# Side-chain replacements in a nanobody against a CENP-V/GFA domain protein

The target is a CENP-V/GFA domain-containing protein from Pseudomonadota, possibly one domain of a longer chain. The site in question is mostly loops, with some strand residues, and mixes charged and hydrophobic side chains.

Target sequence: MNMYTGSCLCGGVAFEIDGELEPIQVCHCQQCRKAQGTALVTNIPVETTQLRWVRGEDLLKGYESTPGKQRVFCRECGSPVLSRLESLPGVVRIRAGLLNEALVTRPAFHFYVDSACNWWSIDDDLPQYPAGRS

Starting nanobody (VHH): QVQLVESGGGLVQVGGSLRLSCVVSGSISIKGYLGWYRQAPGKRREMVADIGSFGETNYAGSVKGRFTISRDNAKKTSYLQMNNVKPEDTGVYYCRLLWRPSYWGQGTQVTVSS

Folding the sequences together gives this model.
């Protein structure tokens, strides 16, 4: 039985994930790069039934970056926490970097690679998708 | 240990339909992405379709609108419904559980004849 914990940078937002984690998705889209200030974003899709807010749910703020897509972060420290889509209810995409424990799960694929920055190279043999997954 | 077994391949006429199945066995719950890849003689193995645990799908452009991927998590099974098949769909079709490491099936032959 796996239990994972995570938090934002300031510790004000904290959560637990109960059970096995999905493989990590590696997103290269421009919105992800701008939202996090990074070359890519590593996300773990998590069923909301697996996720429990331990503290600070009231510190979460959402930004609707496109219709039906919310990007959620800690309003106190700015840490990105998750994103969610109206078209996939019951699932959130947690930012993998917030997890405290060593992970068994690993990256599975890269997507939106047509939008990848030119200063960071993919050097693994994982599948690469030019755009989104459907 | 995880094993993937394909079935449902065979001979099909141009314009016909065929349904492939891939059963995943092993001691772990099925997470991640299930996919179908194909390899024609003398060509590289190429992605055909894949589907995530929550039903999100991805298709190669050459099969979009003709093939439909689905999964049944209770049966640990992935399906590829191939409709309106064409001669270029001929090849060995492989099931893949996309994880690290990836797991592959042994393949099932699909031959499209006129």
């Amino acid at each position: 039985m796996n239990m994972y914990t995570g938090s934002c940078l300031c510790g004000g937002v904290a959560f637990e994930i109960d059970g096995e984690l999905e493989p990590i998705q590696v997103c290269h889209c421009q919105q992800c790069r701008k939202a996090q200030g990074t070359a890519l974003v590593t996300n773990i899709p998590v069923e909301t039934t697996q996720l429990r807010w331990v503290r600070g749910e009231d510190l979460l703020k959402g930004y609707e970056s496109t219709p039906g897509k919310q990007r959620v972060f800690c309003r106190e420290c700015g840490s990105p926490v998750l994103s969610r889509l109206e078209s996939l209810p019951g699932v959130v995409r947690i930012r993998a970097g917030l997890l405290n424990e060593a992970l068994v799960t690993r990256p599975a694929f890269h997507f939106y690679v047509d939008s990848a920055c030119n200063w960071w190279s993919i050097d693994d043999d994982l599948p690469q998708y030019p755009a989104g997954r459907s | 240990q995880v094993q993937l077994v394909e079935s449902g391949g065979g001979l099909v006429q141009v314009g016909g339909s065929l349904r492939l199945s891939c059963v995943v066995s092993g001691s772990i719950s099925i997470k991640g992405y299930l996919g179908w890849y194909r390899q024609a003689p003398g060509k590289r193995r190429e992605m055909v379709a894949d589907i995530g645990s929550f039903g999100e799908t991805n298709y190669a452009g050459s099969v979009k609108g003709r093939f439909t991927i689905s999964r049944d998590n209770a049966k640990k099974t992935s399906y590829l419904q191939m409709n309106n098949v064409k001669p270029e769909d001929t090849g060995v079709y492989y099931c893949r559980l996309l994880w690290r490491p990836s797991y592959w099936g042994q393949g099932t032959q699909v031959t499209v004849s006129s």

Numbering is sequential along each chain rather than following an antibody scheme. All structures and outcomes here are computational predictions about the interface, not measurements. Each step modifies the baseline, meaning the best design so far. The starting nanobody has no reliable modelled placement on the target.

## R to Y at position 96

The binder's R96, in CDR3, has no contacts we can assign. The tyrosine variant looks like a worse binder than the baseline in the prediction. Trading the positive charge for an aromatic ring leaves the placement uncertain, so we keep arginine.

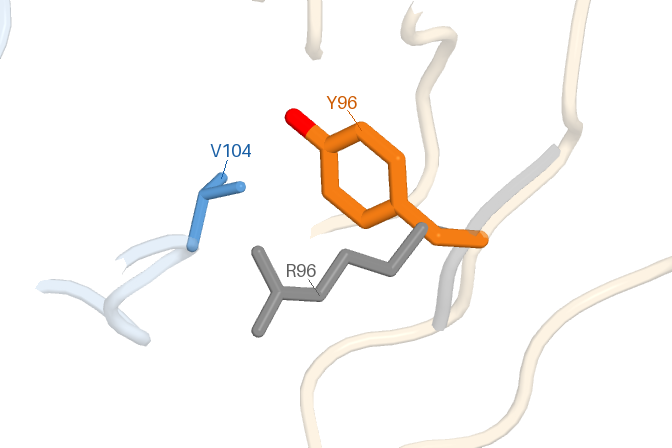
R to Y at position 96 near target V104, with the old binder overlaid on the new pose, the old side chain gray, the new orange and target residues blue. Only one of the repeated predictions is pictured each time, with dashes for its possible hydrogen bonds; the description keeps to bonds found in a majority of the models.

## Y to W at position 33, N to W at position 58

Neither Y33 in the binder's CDR1 nor N58 in CDR2 has known partners yet. The predicted consequence of two tryptophans is weakened binding. The larger rings yield no dependable pose, so contacts cannot explain the result, and both are dropped.

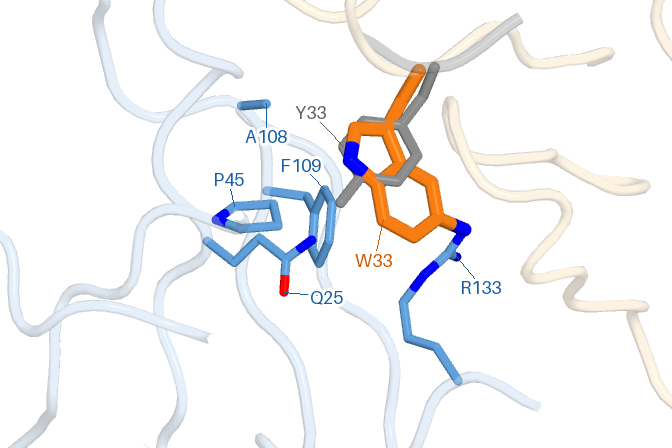
Y to W at position 33, with target Q25, P45, A108, F109 and R133.

## Y to S at position 33, T to R at position 57

The binder's T57, in CDR2, also lacks assignable contacts. If this pair is introduced, binding is expected to weaken. Removing a ring and adding a positive charge leaves the complex unresolved, and the baseline stays.

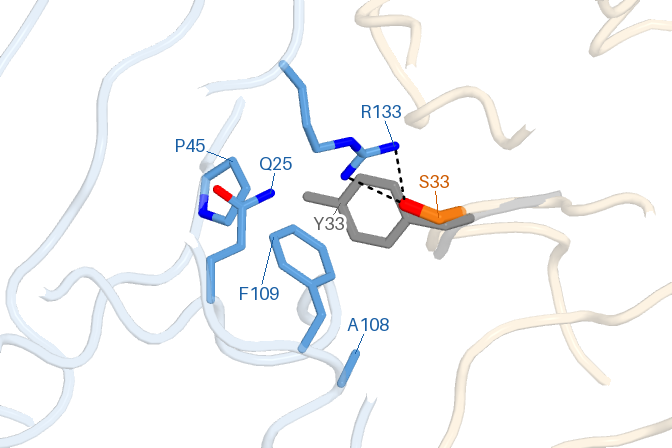
Y to S at position 33, with target Q25, P45, A108, F109 and R133.

## Y to I at position 33

Here Y33, still without defined partners, becomes a branched aliphatic residue. When you put isoleucine in, predicted affinity falls. No trustworthy pose shows why, but this single replacement indicates that hydrophobicity alone does not substitute for tyrosine, which we retain.

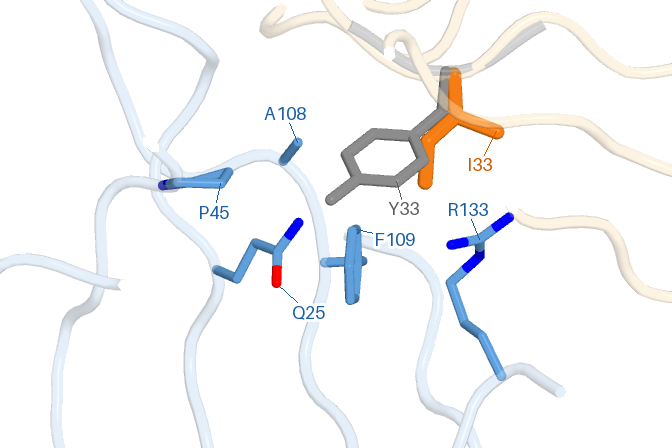
Y to I at position 33, with target Q25, P45, A108, F109 and R133.

## K to P at position 31, T to D at position 57

The binder's K31 is in CDR1 and, like T57, has no established contacts. The variant is predicted to associate less readily than the baseline. Proline restricts the backbone and both replacements make the binder more negative, but without a settled pose the cause is unclear. Neither is kept.

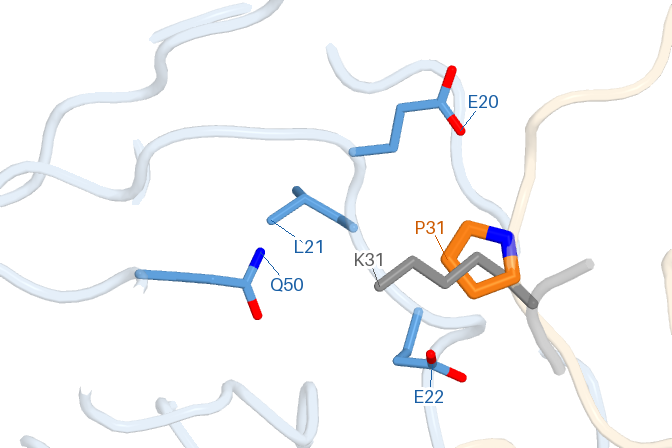
K to P at position 31, with target E20, L21, E22 and Q50.

## E to D at position 56, R to P at position 100

The binder's E56 (CDR2) and R100 (CDR3) likewise have no defined partners. Introduce these replacements and you get a large improvement in predicted binding, with a confident pose.

D56 lies against target R133, forming a salt bridge and a backbone hydrogen bond. P100 rests on target P23 and R106. The shorter acid may position its charge better, while proline may stiffen CDR3 and remove a positive charge near R106. We cannot divide the credit, and both enter the baseline.

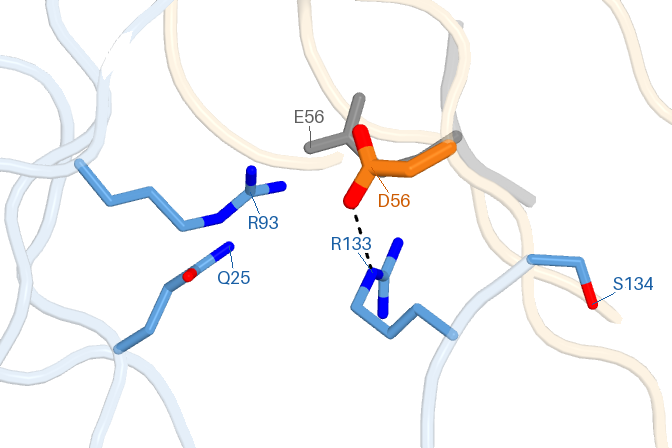
E to D at position 56, with target Q25, R93, R133 and S134.

## S to N at position 53, T to Y at position 57

In CDR2, S53 hydrogen-bonds to target E22, and T57 makes a backbone-to-backbone hydrogen bond with target S134. The modelled variant looks like neither a better nor a worse binder than the baseline.

Both bonds survive, and each new side chain adds packing against its partner. Binder W99 gains target L21, but K31 loses its salt bridge to E22 and F54 loses touch with L88. Gains and losses may cancel, and the baseline stands.

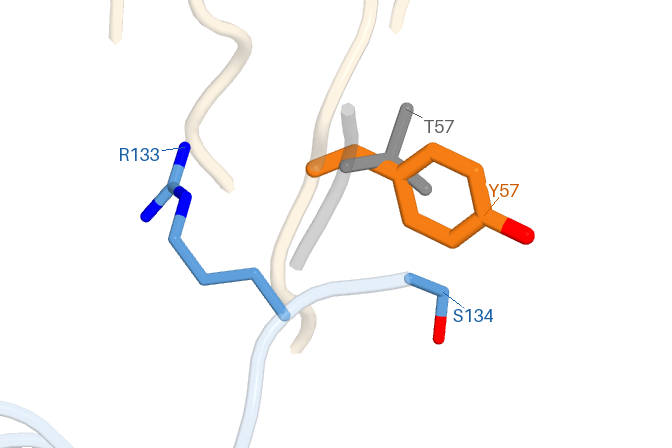
T to Y at position 57, with target R133 and S134.

## K to Q at position 31, Y to N at position 33

K31 lies against target E20 and E22, forming a salt bridge with the latter. Y33 contacts target P23, A108, F109 and R133 and hydrogen-bonds to Q25. The predicted consequence is greatly weakened binding.

The pose becomes unreliable. Glutamine cannot form the salt bridge, and asparagine lacks the ring's reach and surface. Either loss could be responsible, and both replacements are discarded.

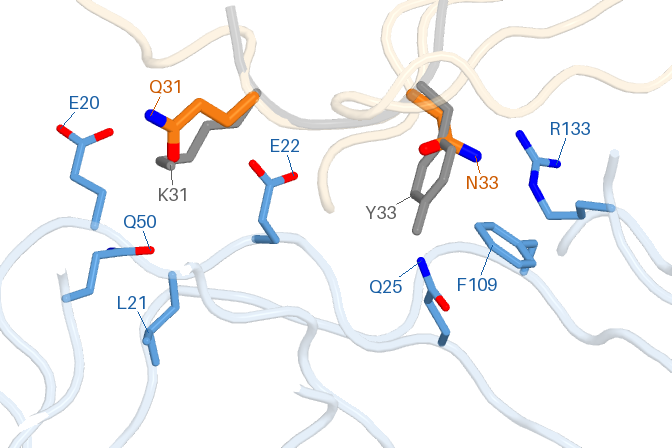
K to Q at position 31 and Y to N at position 33, with target E20, E22, Q25, F109 and R133.

## D to E at position 56, T to A at position 57

D56 engages target R133, while T57 pairs its backbone with S134. If these replacements are introduced, binding is expected to weaken sharply.

No dependable pose remains, even with P100 present. That fits a need for the shorter acid, although alanine could also unsettle the backbone pairing. We keep D56 and T57.

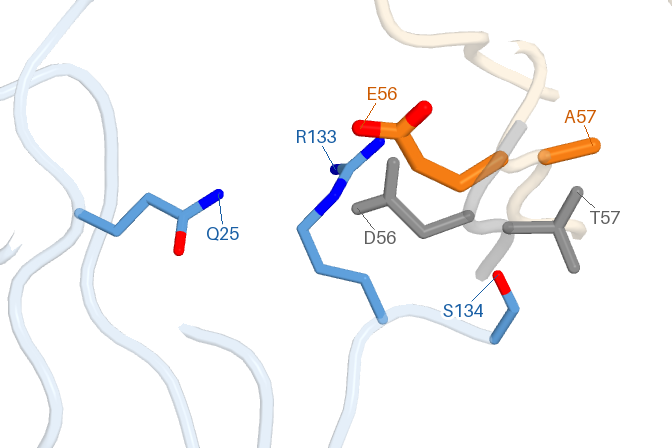
D to E at position 56 and T to A at position 57, with target Q25, R133 and S134.

## G to H at position 32, N to Y at position 58

G32, in CDR1, makes a backbone hydrogen bond to target E22. N58 only grazes target Y129, G132 and R133. When you put both rings in, predicted affinity falls steeply.

The placement is again uncertain. Histidine may distort a backbone that needs glycine, or tyrosine may crowd the target's C-terminal loop. Neither is carried forward.

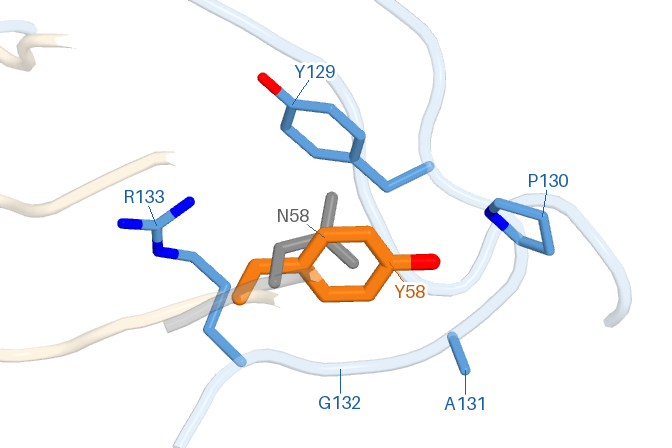
N to Y at position 58, with target Y129, P130, A131, G132 and R133.

## L to Y at position 98

L98, in CDR3, rests against target A108. The tyrosine variant is predicted to associate more readily than the baseline.

Y98 spans target P23, P107 and A108 and hydrogen-bonds to the P107 backbone. Aromatic rings pack well against prolines, which, together with the new bond, probably explains the gain. Binder W99 picks up L21 and P100 picks up T105, while K31 loses its E20 packing and E22 salt bridge. Y98 joins the baseline.

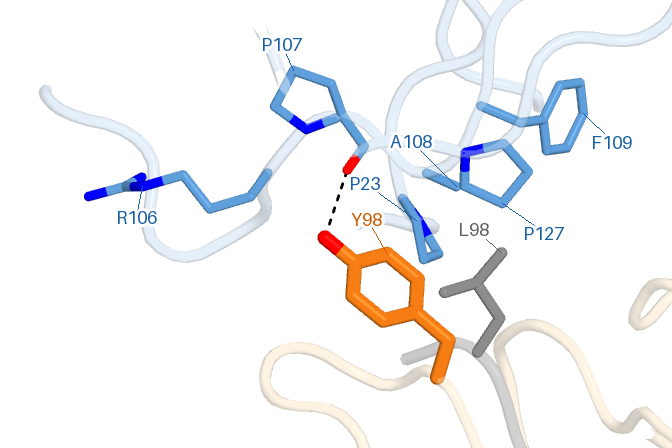
L to Y at position 98, with target P23, R106, P107, A108, F109 and P127.

## S to N at position 53, N to V at position 58

S53 hydrogen-bonds to target E22, and N58 now lies against target Y129. Introduce this pair and you get a large improvement in predicted binding.

N53 keeps the bond and adds packing on E22, while compact, nonpolar V58 contacts both Y129 and R133. Binder K31 trades E22 packing for a salt bridge to E20, D50 loses a hydrogen bond to Y129, and P100 leaves T105. The earlier neutral result with N53 hints that valine matters, but that step had a different companion replacement and baseline. Both are kept.

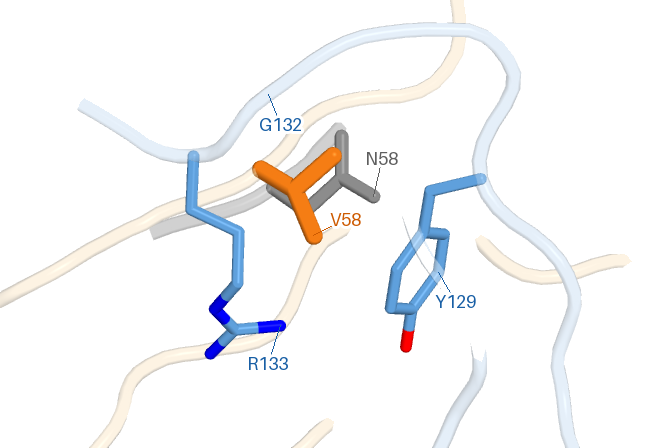
N to V at position 58, with target Y129, G132 and R133.

## Y to I at position 98, W to V at position 99

Y98 covers target P23, P107 and A108, and its CDR3 neighbor W99 lies along target E20 through P23. The variant looks like a worse binder than the baseline in the prediction.

I98 touches A108 and P127 but lacks the P107 hydrogen bond, and V99 merely brushes P23. Binder K31 moves its salt bridge to E22. The lost aromatic surface probably costs more than this rearrangement recovers, so both rings stay.

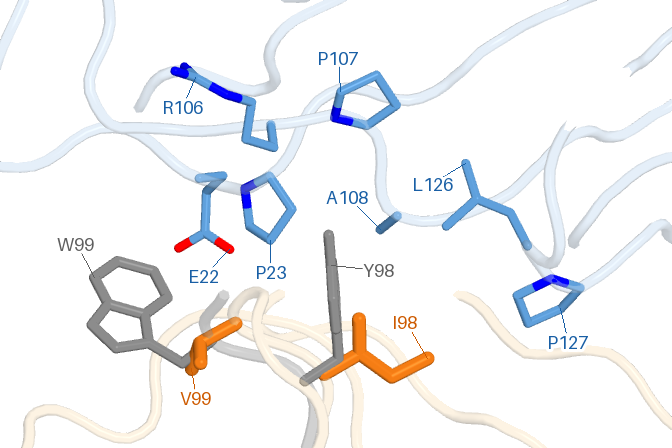
Y to I at position 98 and W to V at position 99, with target E22, P23, P107, A108 and P127.

## S to R at position 29, Y to R at position 98

S29, in CDR1, hardly reaches target E20, while Y98 occupies the patch around P107. The predicted consequence of two arginines is greatly weakened binding.

R29 finds no lasting partner. R98 hydrogen-bonds to the target's A108 backbone but loses the ring's packing and sits near R133, where repulsion is likely. Binder K31 switches its salt bridge to E47, M47 loses Y129, and W99 loses L21. Both replacements are dropped.

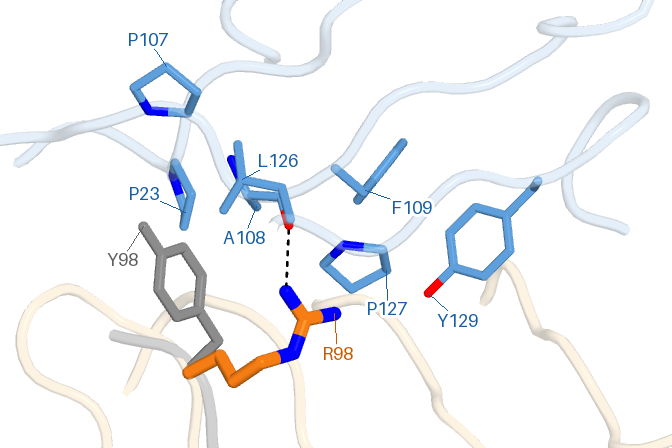
Y to R at position 98, with target P23, P107, A108, F109, P127 and Y129.

## Y to V at position 33, F to V at position 54

Y33 reaches from target P23 and Q25 to A108, F109 and R133. F54, in CDR2, covers target E22, P45, E47 and V91. If both become valine, binding is expected to weaken sharply.

V33 retains only F109, and V54 only P45 and V91. The binder's K31 salt bridge, G32 hydrogen bond and V58 contact with R133 disappear, although D50 and D56 gain hydrogen bonds. Valines are probably too small to fill these spaces, and the baseline is unchanged.

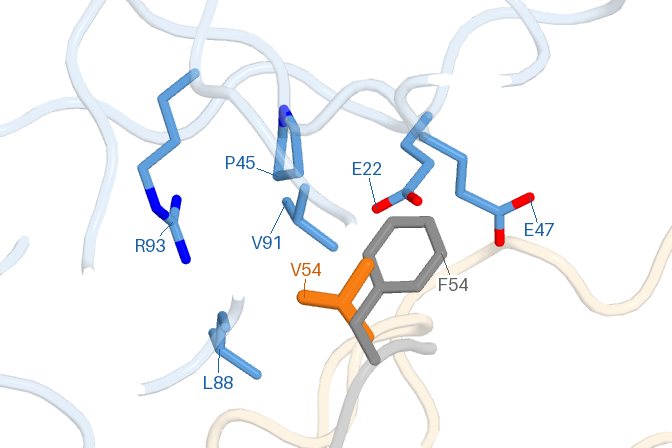
F to V at position 54, with target E22, P45, E47, L88, V91 and R93.

## What this target wants from a binder

The best design carries N53, D56, V58, Y98 and P100. It has a confident modelled interface and is predicted to bind far better than the start.

Final sequence: QVQLVESGGGLVQVGGSLRLSCVVSGSISIKGYLGWYRQAPGKRREMVADIGNFGDTVYAGSVKGRFTISRDNAKKTSYLQMNNVKPEDTGVYYCRLYWPPSYWGQGTQVTVSS

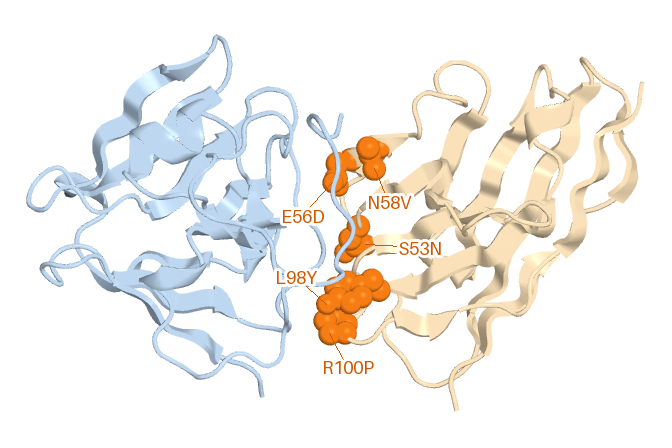
The final complex, with the target pale blue, the binder pale orange and side chains that differ from the start as orange spheres.

The predictions favor aromatic side chains at binder positions 33, 54, 98 and 99. Y33 and Y98 combine packing around target P23 and A108 with hydrogen bonds, F54 covers P45 and V91, and W99 follows the E20 to P23 loop. Proline at 100 adds contact with P23 and R106.

Around these, the models favor matched charges: binder D50 and D56 against target R133, and K31 against E20. Binder G32 and N53 hydrogen-bond to E22, T57 pairs with the S134 backbone, and nonpolar V58 and framework M47 rest on Y129.

The predictions argue against shrinking those aromatics, placing positive charge at 98, lengthening the acid at 56, or adding rings at 32 or 58. Most of these warnings come from paired replacements, so the preference for tyrosine at 33 and 98 has the most direct support.